The target was a DUF1573 domain-containing protein from Nonlabens, and the sequence used may represent just one domain of it. Its binding site was a surface of strands and adjoining loops, where hydrophobic side chains lay among serines, threonines and lysines.

Target sequence: MKPILILISTLFIGYSSLAQTAEMTSIEFENKVIDYGSIKKGEDGKRTFVFTNTGNAPFVVSDIFSSCTCDVISKPEMPIAPGEKGKIVVTYDTKKLGPIVKTLTVKGNIPQGIIPLKLKGVVVE

Starting binder, a helical minibinder of 64 residues: DEEEEHNRKFVSVVKYMVELMLKNGNPEEAIEYIKDMIKEAIQDGNPRLAKKLIILYIEVLLLL

Here is the predicted structure of the unmutated complex.
């Protein structure tokens, strides 16, 4: 029996896995909730969630879900290396009066697969 | 319809979060989470999503 041929085939499969984003990492957000408090109509609604990649593999944001496709969300364009910080920028439309209730669900290569982030507050006159 | 596909994906994410909260013994947290999601859908003017989330909310209450 020639076990060397089996070992070579296994090695090729291993090389192919480097082209996949299979490795898990971990991230920690500085704050998962941003409170606008009472913000006046038309004031700047841009806020930033800051996180650190605390694991040992690059972190990739594969998607960010929200209840409305009209939400303005900027996610990292490149993987976040171990030990580095990343940002998720959201712009809430402060021209609409009333309660701010918005959840952003960040998807990526982490054990839970997703992390919820929250915006709260109220837009006033 | 792209909005319906988005709404179905969003509901599946909400279900996943609720299941995690229930498995961790946090039913009050799960209820508050769904209620916040319903408020968000109403505020976005998305009654189709709000309806799906209200159905989920009732289903979760019946399990408790």
């Amino acid at each position: 029996m020639k076990p060397i041929l089996i070992l070579i085939s296994t090695l090729f499969i291993g090389y192919s896995s480097l082209a996949q984003t299979a490795e898990m990492t971990s991230i920690e957000f500085e704050n998962k909730v941003i409170d606008y408090g009472s913000i006046k109509k038309g004031e700047d609604g841009k806020r930033t969630f800051v996180f650190t990649n605390t694991g040992n593999a690059p972190f990739v944001v594969s998607d960010i879900f929200s209840s409305c496709t009209c939400d303005v969300i900027s996610k990292p364009e490149m993987p976040i290396a171990p030990g580095e910080k990343g940002k998720i920028v959201v712009t809430y439309d402060t021209k609409k009066l009333g309660p701010i209730v918005k959840t952003l669900t960040v998807k990526g290569n982490i054990p839970q697969g997703i992390i919820p982030l929250k915006l709260k507050g109220v837009v006033v006159e | 319809d792209e909005e319906e596909e988005h709404n179905r994906k969003f509901v599946s994410v909400v279900k996943y979060m609720v299941e995690l909260m229930l498995k961790n013994g946090n039913p009050e947290e799960a209820i508050e989470y769904i209620k916040d999601m319903i408020k968000e859908a109403i505020q976005d003017g998305n009654p189709r999503l709000a309806k799906k989330l209200i159905i989920l909310y009732i289903e979760v209450l019946l399990l408790l």

Every structure and binding effect here was predicted from modelled interfaces, and none was measured.

The binder's first helix ran from the target's S66–T69 loop, past F65, to I114 and P116. Its second helix lay against the target's V101–T103 strand. Each variant was compared with the baseline, the best design up to that point.

The first variant combined F10A and E40L, and its predicted affinity was far lower. F10, in the first helix, had rested against the target's S66 and S67. E40, in the second, had hydrogen-bonded to the target's S67 and T103 backbone while lying along V101–T103. The variant could not be placed reliably, and either the lost ring or the lost carboxylate might have been responsible.

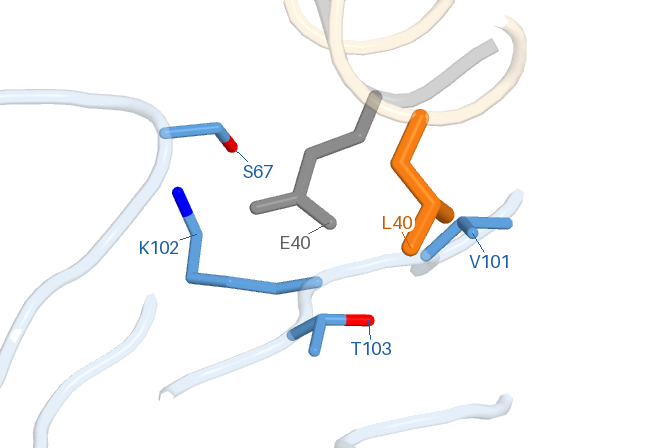
E40L beside target S67 and V101–T103, with the old side chain gray, the new one orange and target residues blue. Only one of the repeated predictions is pictured each time, with dashes for its possible hydrogen bonds; the discussion ignores those that don't recur across predictions.

M37E, in the second helix, came out behind in the prediction. Methionine had leaned on the target's T103, whereas glutamate left the binding mode uncertain. A charge was probably a poor replacement for that nonpolar contact.

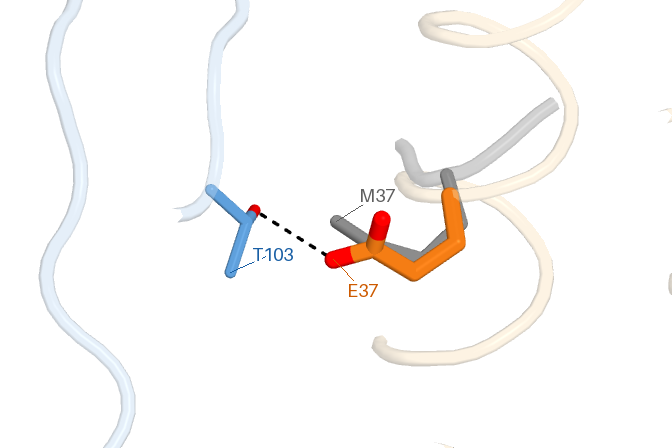
M37E with target T103.

With E40R alone, predicted affinity was much lower. No dependable complex emerged, but the original contacts suggested a reason. Arginine could not accept hydrogen bonds as glutamate did, and it would bring a positive charge next to the target's K102.

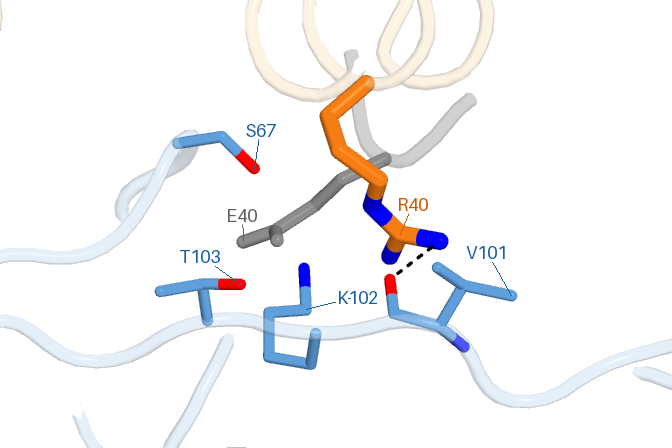
E40R with target S67, V101, K102 and T103.

Q43W, also in the second helix, left predicted affinity about the same. Glutamine had hydrogen-bonded to the target's Y92 and P99 backbone. Tryptophan instead lay against the target's P99 and V101, and its own backbone bonded to K96. Elsewhere, binder Y16 and D44 each lost a contact, so gains and losses may have cancelled.

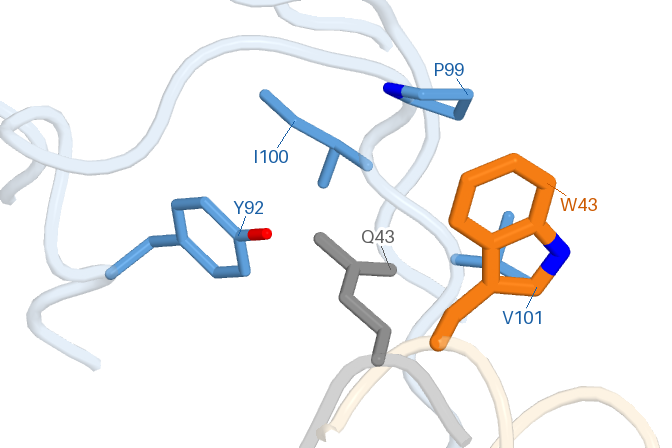
Q43W with target Y92, P99, I100 and V101.

Pairing E40R with N46D put the design far behind in the prediction. N46, in a binder loop, had only grazed the target's S67, and the variant had no trustworthy placement. Since E40R alone had done similar harm, the aspartate evidently offered no rescue.

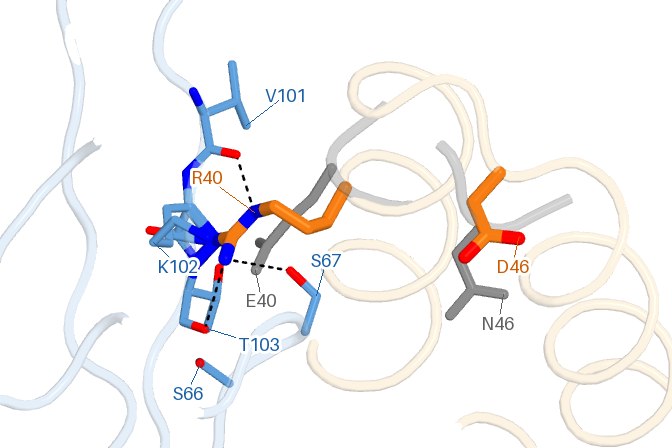
E40R and N46D with target S66, S67 and V101–T103.

Predicted affinity was also far lower for D36S with E40V, where the complex again remained uncertain. In the second helix, serine could not make D36's salt bridge to the target's K118, and valine could not make E40's hydrogen bonds. The two effects were inseparable, although loss of the glutamate had become a recurring suspect.

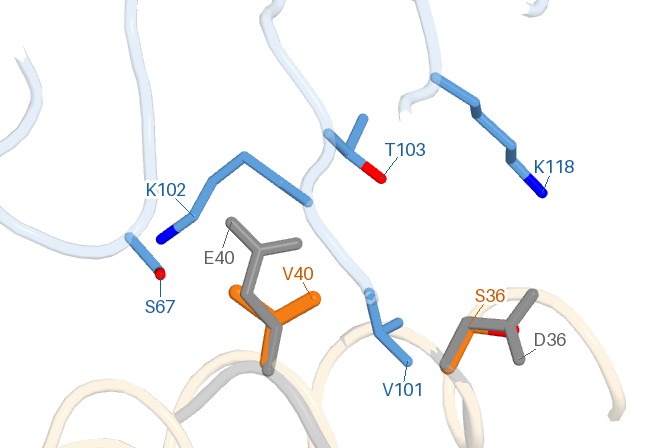
E40V and D36S, laid onto the earlier design's pose, with target S67, V101–T103 and K118.

H6N with K39Y came out far ahead in the prediction and became the baseline. In the first helix, asparagine kept histidine's hydrogen bond to the target's S66 backbone and its contact with T69. In the second, tyrosine settled against the target's V101, which lysine had scarcely reached. Binder K9 also met target F65, and binder N46 bonded to the S67 backbone, while binder D44 left C68. An aromatic ring covering a valine was a plausible benefit, but neither substitution was tested alone.

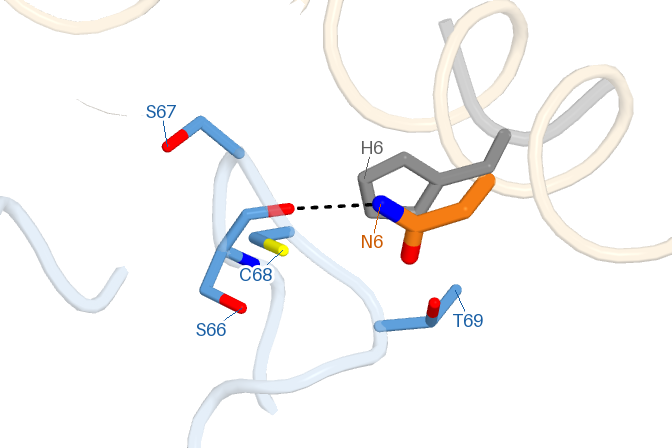
H6N with target S66, S67, C68 and T69.

E2P and L20I, both in the first helix, gave a much lower predicted affinity. E2 had brushed the target's T69, and proline made no consistent contact. Isoleucine pressed against the target's Q112, which leucine had only skimmed. These small changes did not explain so large a loss, though proline may have disturbed the start of the helix.

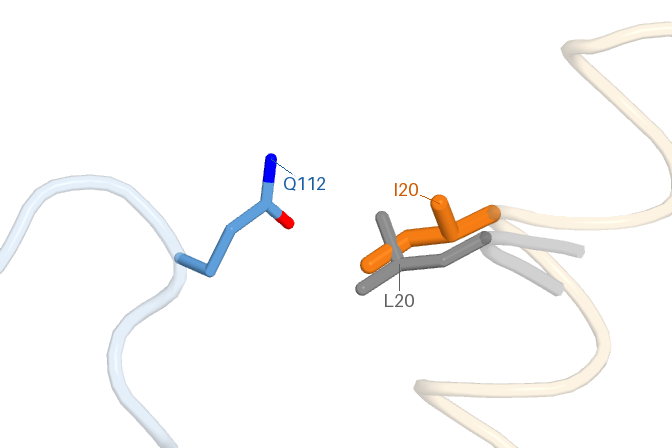
L20I with target Q112.

For E3Q, predicted affinity was higher, and the substitution was kept. Glutamate, near the start of the first helix, had hardly touched the target's T69. Glutamine hydrogen-bonded to that side chain and to the backbone of target S67 and T69. Binder N6 also gained a bond to the S67 backbone and E2 rested on T69, while the recent contacts of binder K9 and N46 lapsed. An amide can donate hydrogen bonds as well as accept them, which probably suited the loop's exposed backbone.

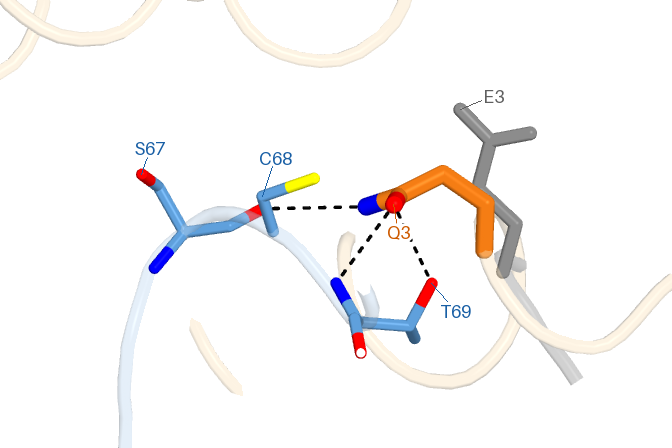
E3Q with target S67, C68 and T69.

V13S, midway along the first helix, came out about level in the prediction and was not retained. Valine had touched the target's F65 and T105, and serine kept only F65. Binder K9 and F10 picked up contacts with F65, and K9 paired with target D63, perhaps compensating for this and for bonds lost by binder N6 and E40.

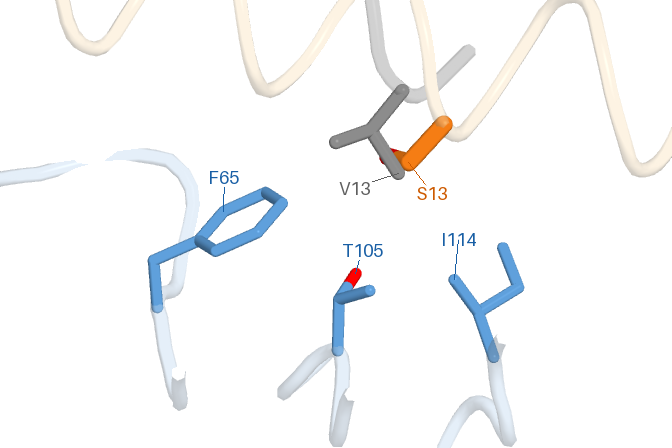
V13S with target F65, T105 and I114.

Q3Y fell far behind in the prediction. Glutamine's bonds to the target's S67 and T69 gave way to an uncertain binding mode. A bulky, rigid tyrosine presumably could not reproduce the amide's fit against the loop.

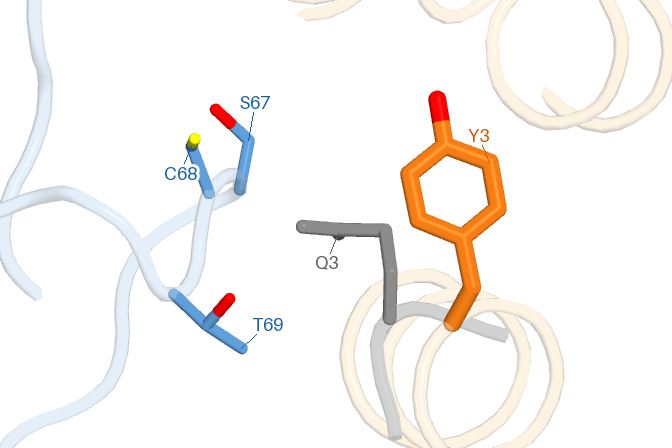
Q3Y with target S67, C68 and T69.

When D44F was combined with L49V, predicted affinity was far lower. D44, in the second helix, had hydrogen-bonded to the target's S67 and formed a salt bridge with K102. Phenylalanine offered only contact with the target's C68. In the third helix, the shorter valine lost leucine's hold on target S67. New contacts from binder K9 and Y39 apparently could not compensate, but the blame could not be divided.

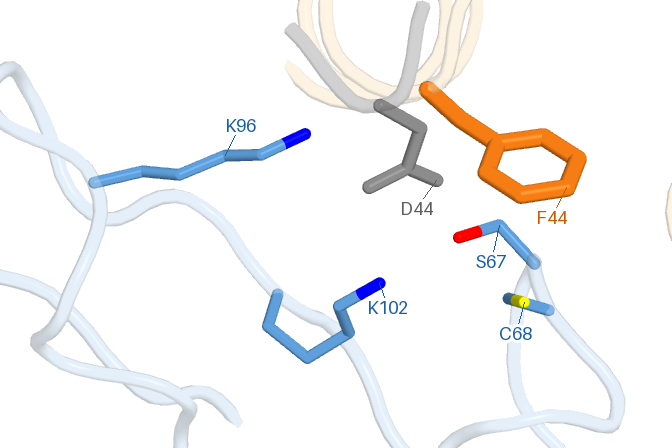
D44F with target S67, C68, K96 and K102.

Y16Q with L20I came out ahead in the prediction, and both were carried forward. Glutamine stayed against the target's I114 but gave up tyrosine's bond to the Q112 backbone. Isoleucine touched both Q112 and I114, where leucine now touched only Q112. The smaller neighbor may have let this branched side chain approach I114, though neither substitution could take sole credit. L20I was thus acceptable in this setting, casting more suspicion on E2P in the earlier pairing.

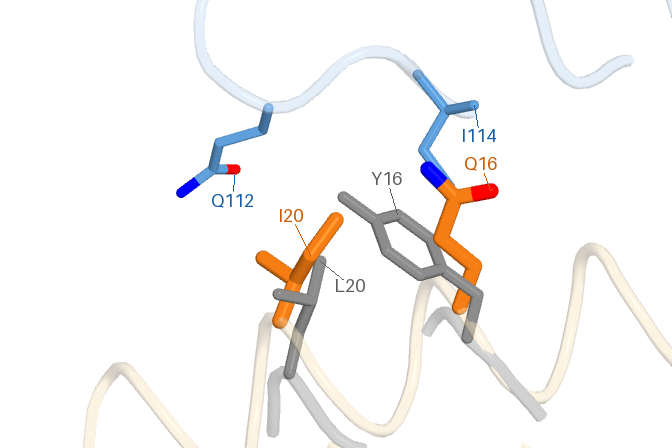
Y16Q and L20I with target Q112 and I114.

Predicted affinity was higher with Q43N, which joined the baseline. By then, glutamine made only glancing contact with the target's K96 and P99. Asparagine bonded to the P99 backbone, and its own backbone bonded to K96. Tryptophan had made that K96 bond without a net gain, so the short amide's fit to the target backbone seemed the likelier advantage.

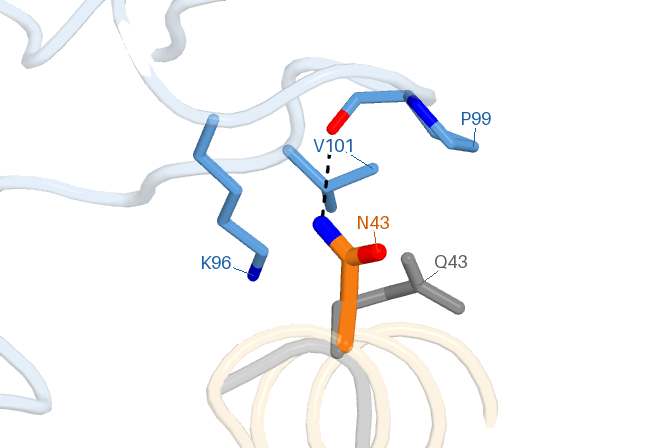
Q43N with target K96, P99 and V101.

D36E together with M37K came out behind in the prediction. Glutamate formed a salt bridge with the target's K118, which aspartate now hardly reached. Lysine kept methionine's contact with target T103 and added a hydrogen bond. Other contacts shifted, however, and binder N6 and E40 each lost a bond to target S67, while binder I20 left I114.

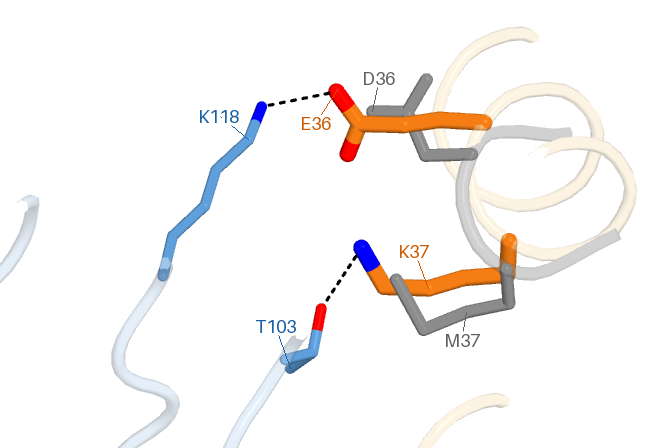
D36E and M37K with target T103 and K118.

F10M with V13L gave a far lower predicted affinity. Methionine kept phenylalanine's contacts with the target's S66 and S67 and added F65, while leucine kept valine's contacts with F65 and T105. Yet binder Q3 lost its bond to the target's T69 backbone, and binder E40 lost its salt bridge to K102. The new shapes may have shifted the first helix enough to strain these polar contacts.

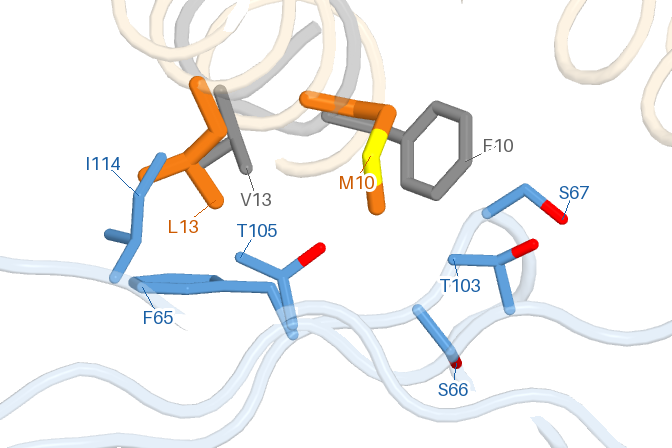
F10M and V13L with target F65, S66, S67, T103, T105 and I114.

D36E by itself left predicted affinity essentially unchanged and was not adopted. The longer side chain again reached the target's K118, but a salt bridge open to water often adds little.

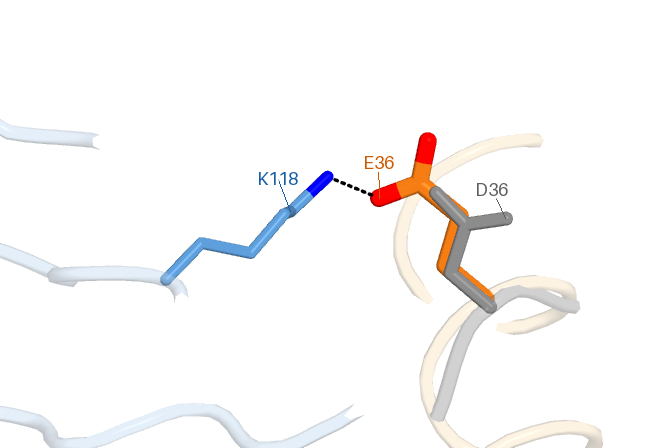
D36E with target K118.

For M37K alone, predicted affinity was lower, pointing to lysine as the liability in the earlier pair. It again hydrogen-bonded to the target's T103, and some contacts formed elsewhere. However, binder N6 lost its bond to the target's S67 backbone, and binder Q16 and M17 left I114 and P116. With both charges disfavored, position 37 appeared to prefer a nonpolar side chain.

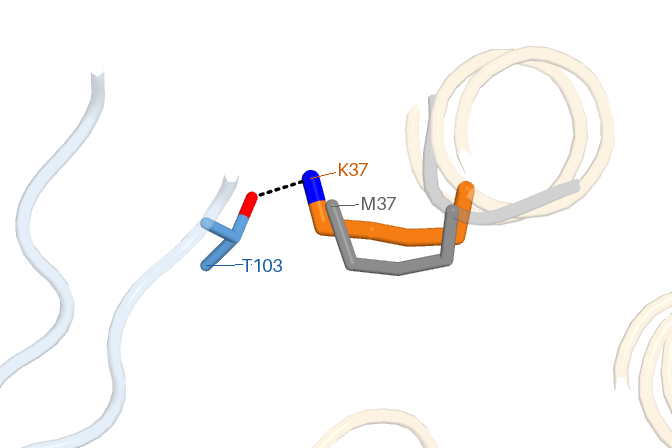
M37K with target T103.

The best design overall carried E3Q, H6N, Y16Q, L20I, K39Y and Q43N. It came out far ahead of the start in the prediction, with a confidently modelled interface.

Its sequence: DEQEENNRKFVSVVKQMVEIMLKNGNPEEAIEYIKDMIYEAINDGNPRLAKKLIILYIEVLLLL

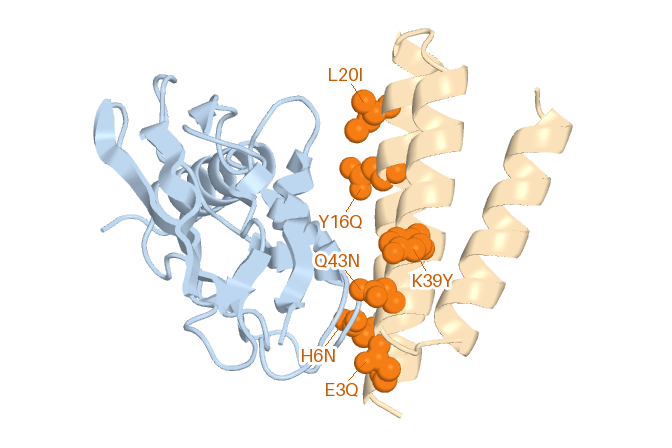
The final complex, with the target pale blue, the binder pale orange and side chains that differ from the start as orange spheres.

For this target, the predictions favored amides facing exposed backbone: binder Q3 and N6 at the target's S66–T69 loop, and binder N43 at P99. They favored acids at binder positions 40 and 44, bridging the target's S67 and K102. The case for E40 was strongest, since every variant replacing it fell far behind.

Around this polar center, the favored design placed nonpolar surface against the target: binder F10 and L49 at S67, M37 on T103, Y39 on V101, and M17 and I20 around I114, alongside Q16. Some of these were supported only by paired substitutions, and M17 was never varied. Binder positions 13 and 36 tolerated serine and glutamate, respectively.

The predictions argued against a charge at binder position 37, tyrosine at 3 and any tested replacement of E40. More tentatively, they disfavored proline at 2 and changes to F10, D44 or L49. Added contacts were not enough in themselves, particularly when the bonds to the target's serine-rich loop suffered.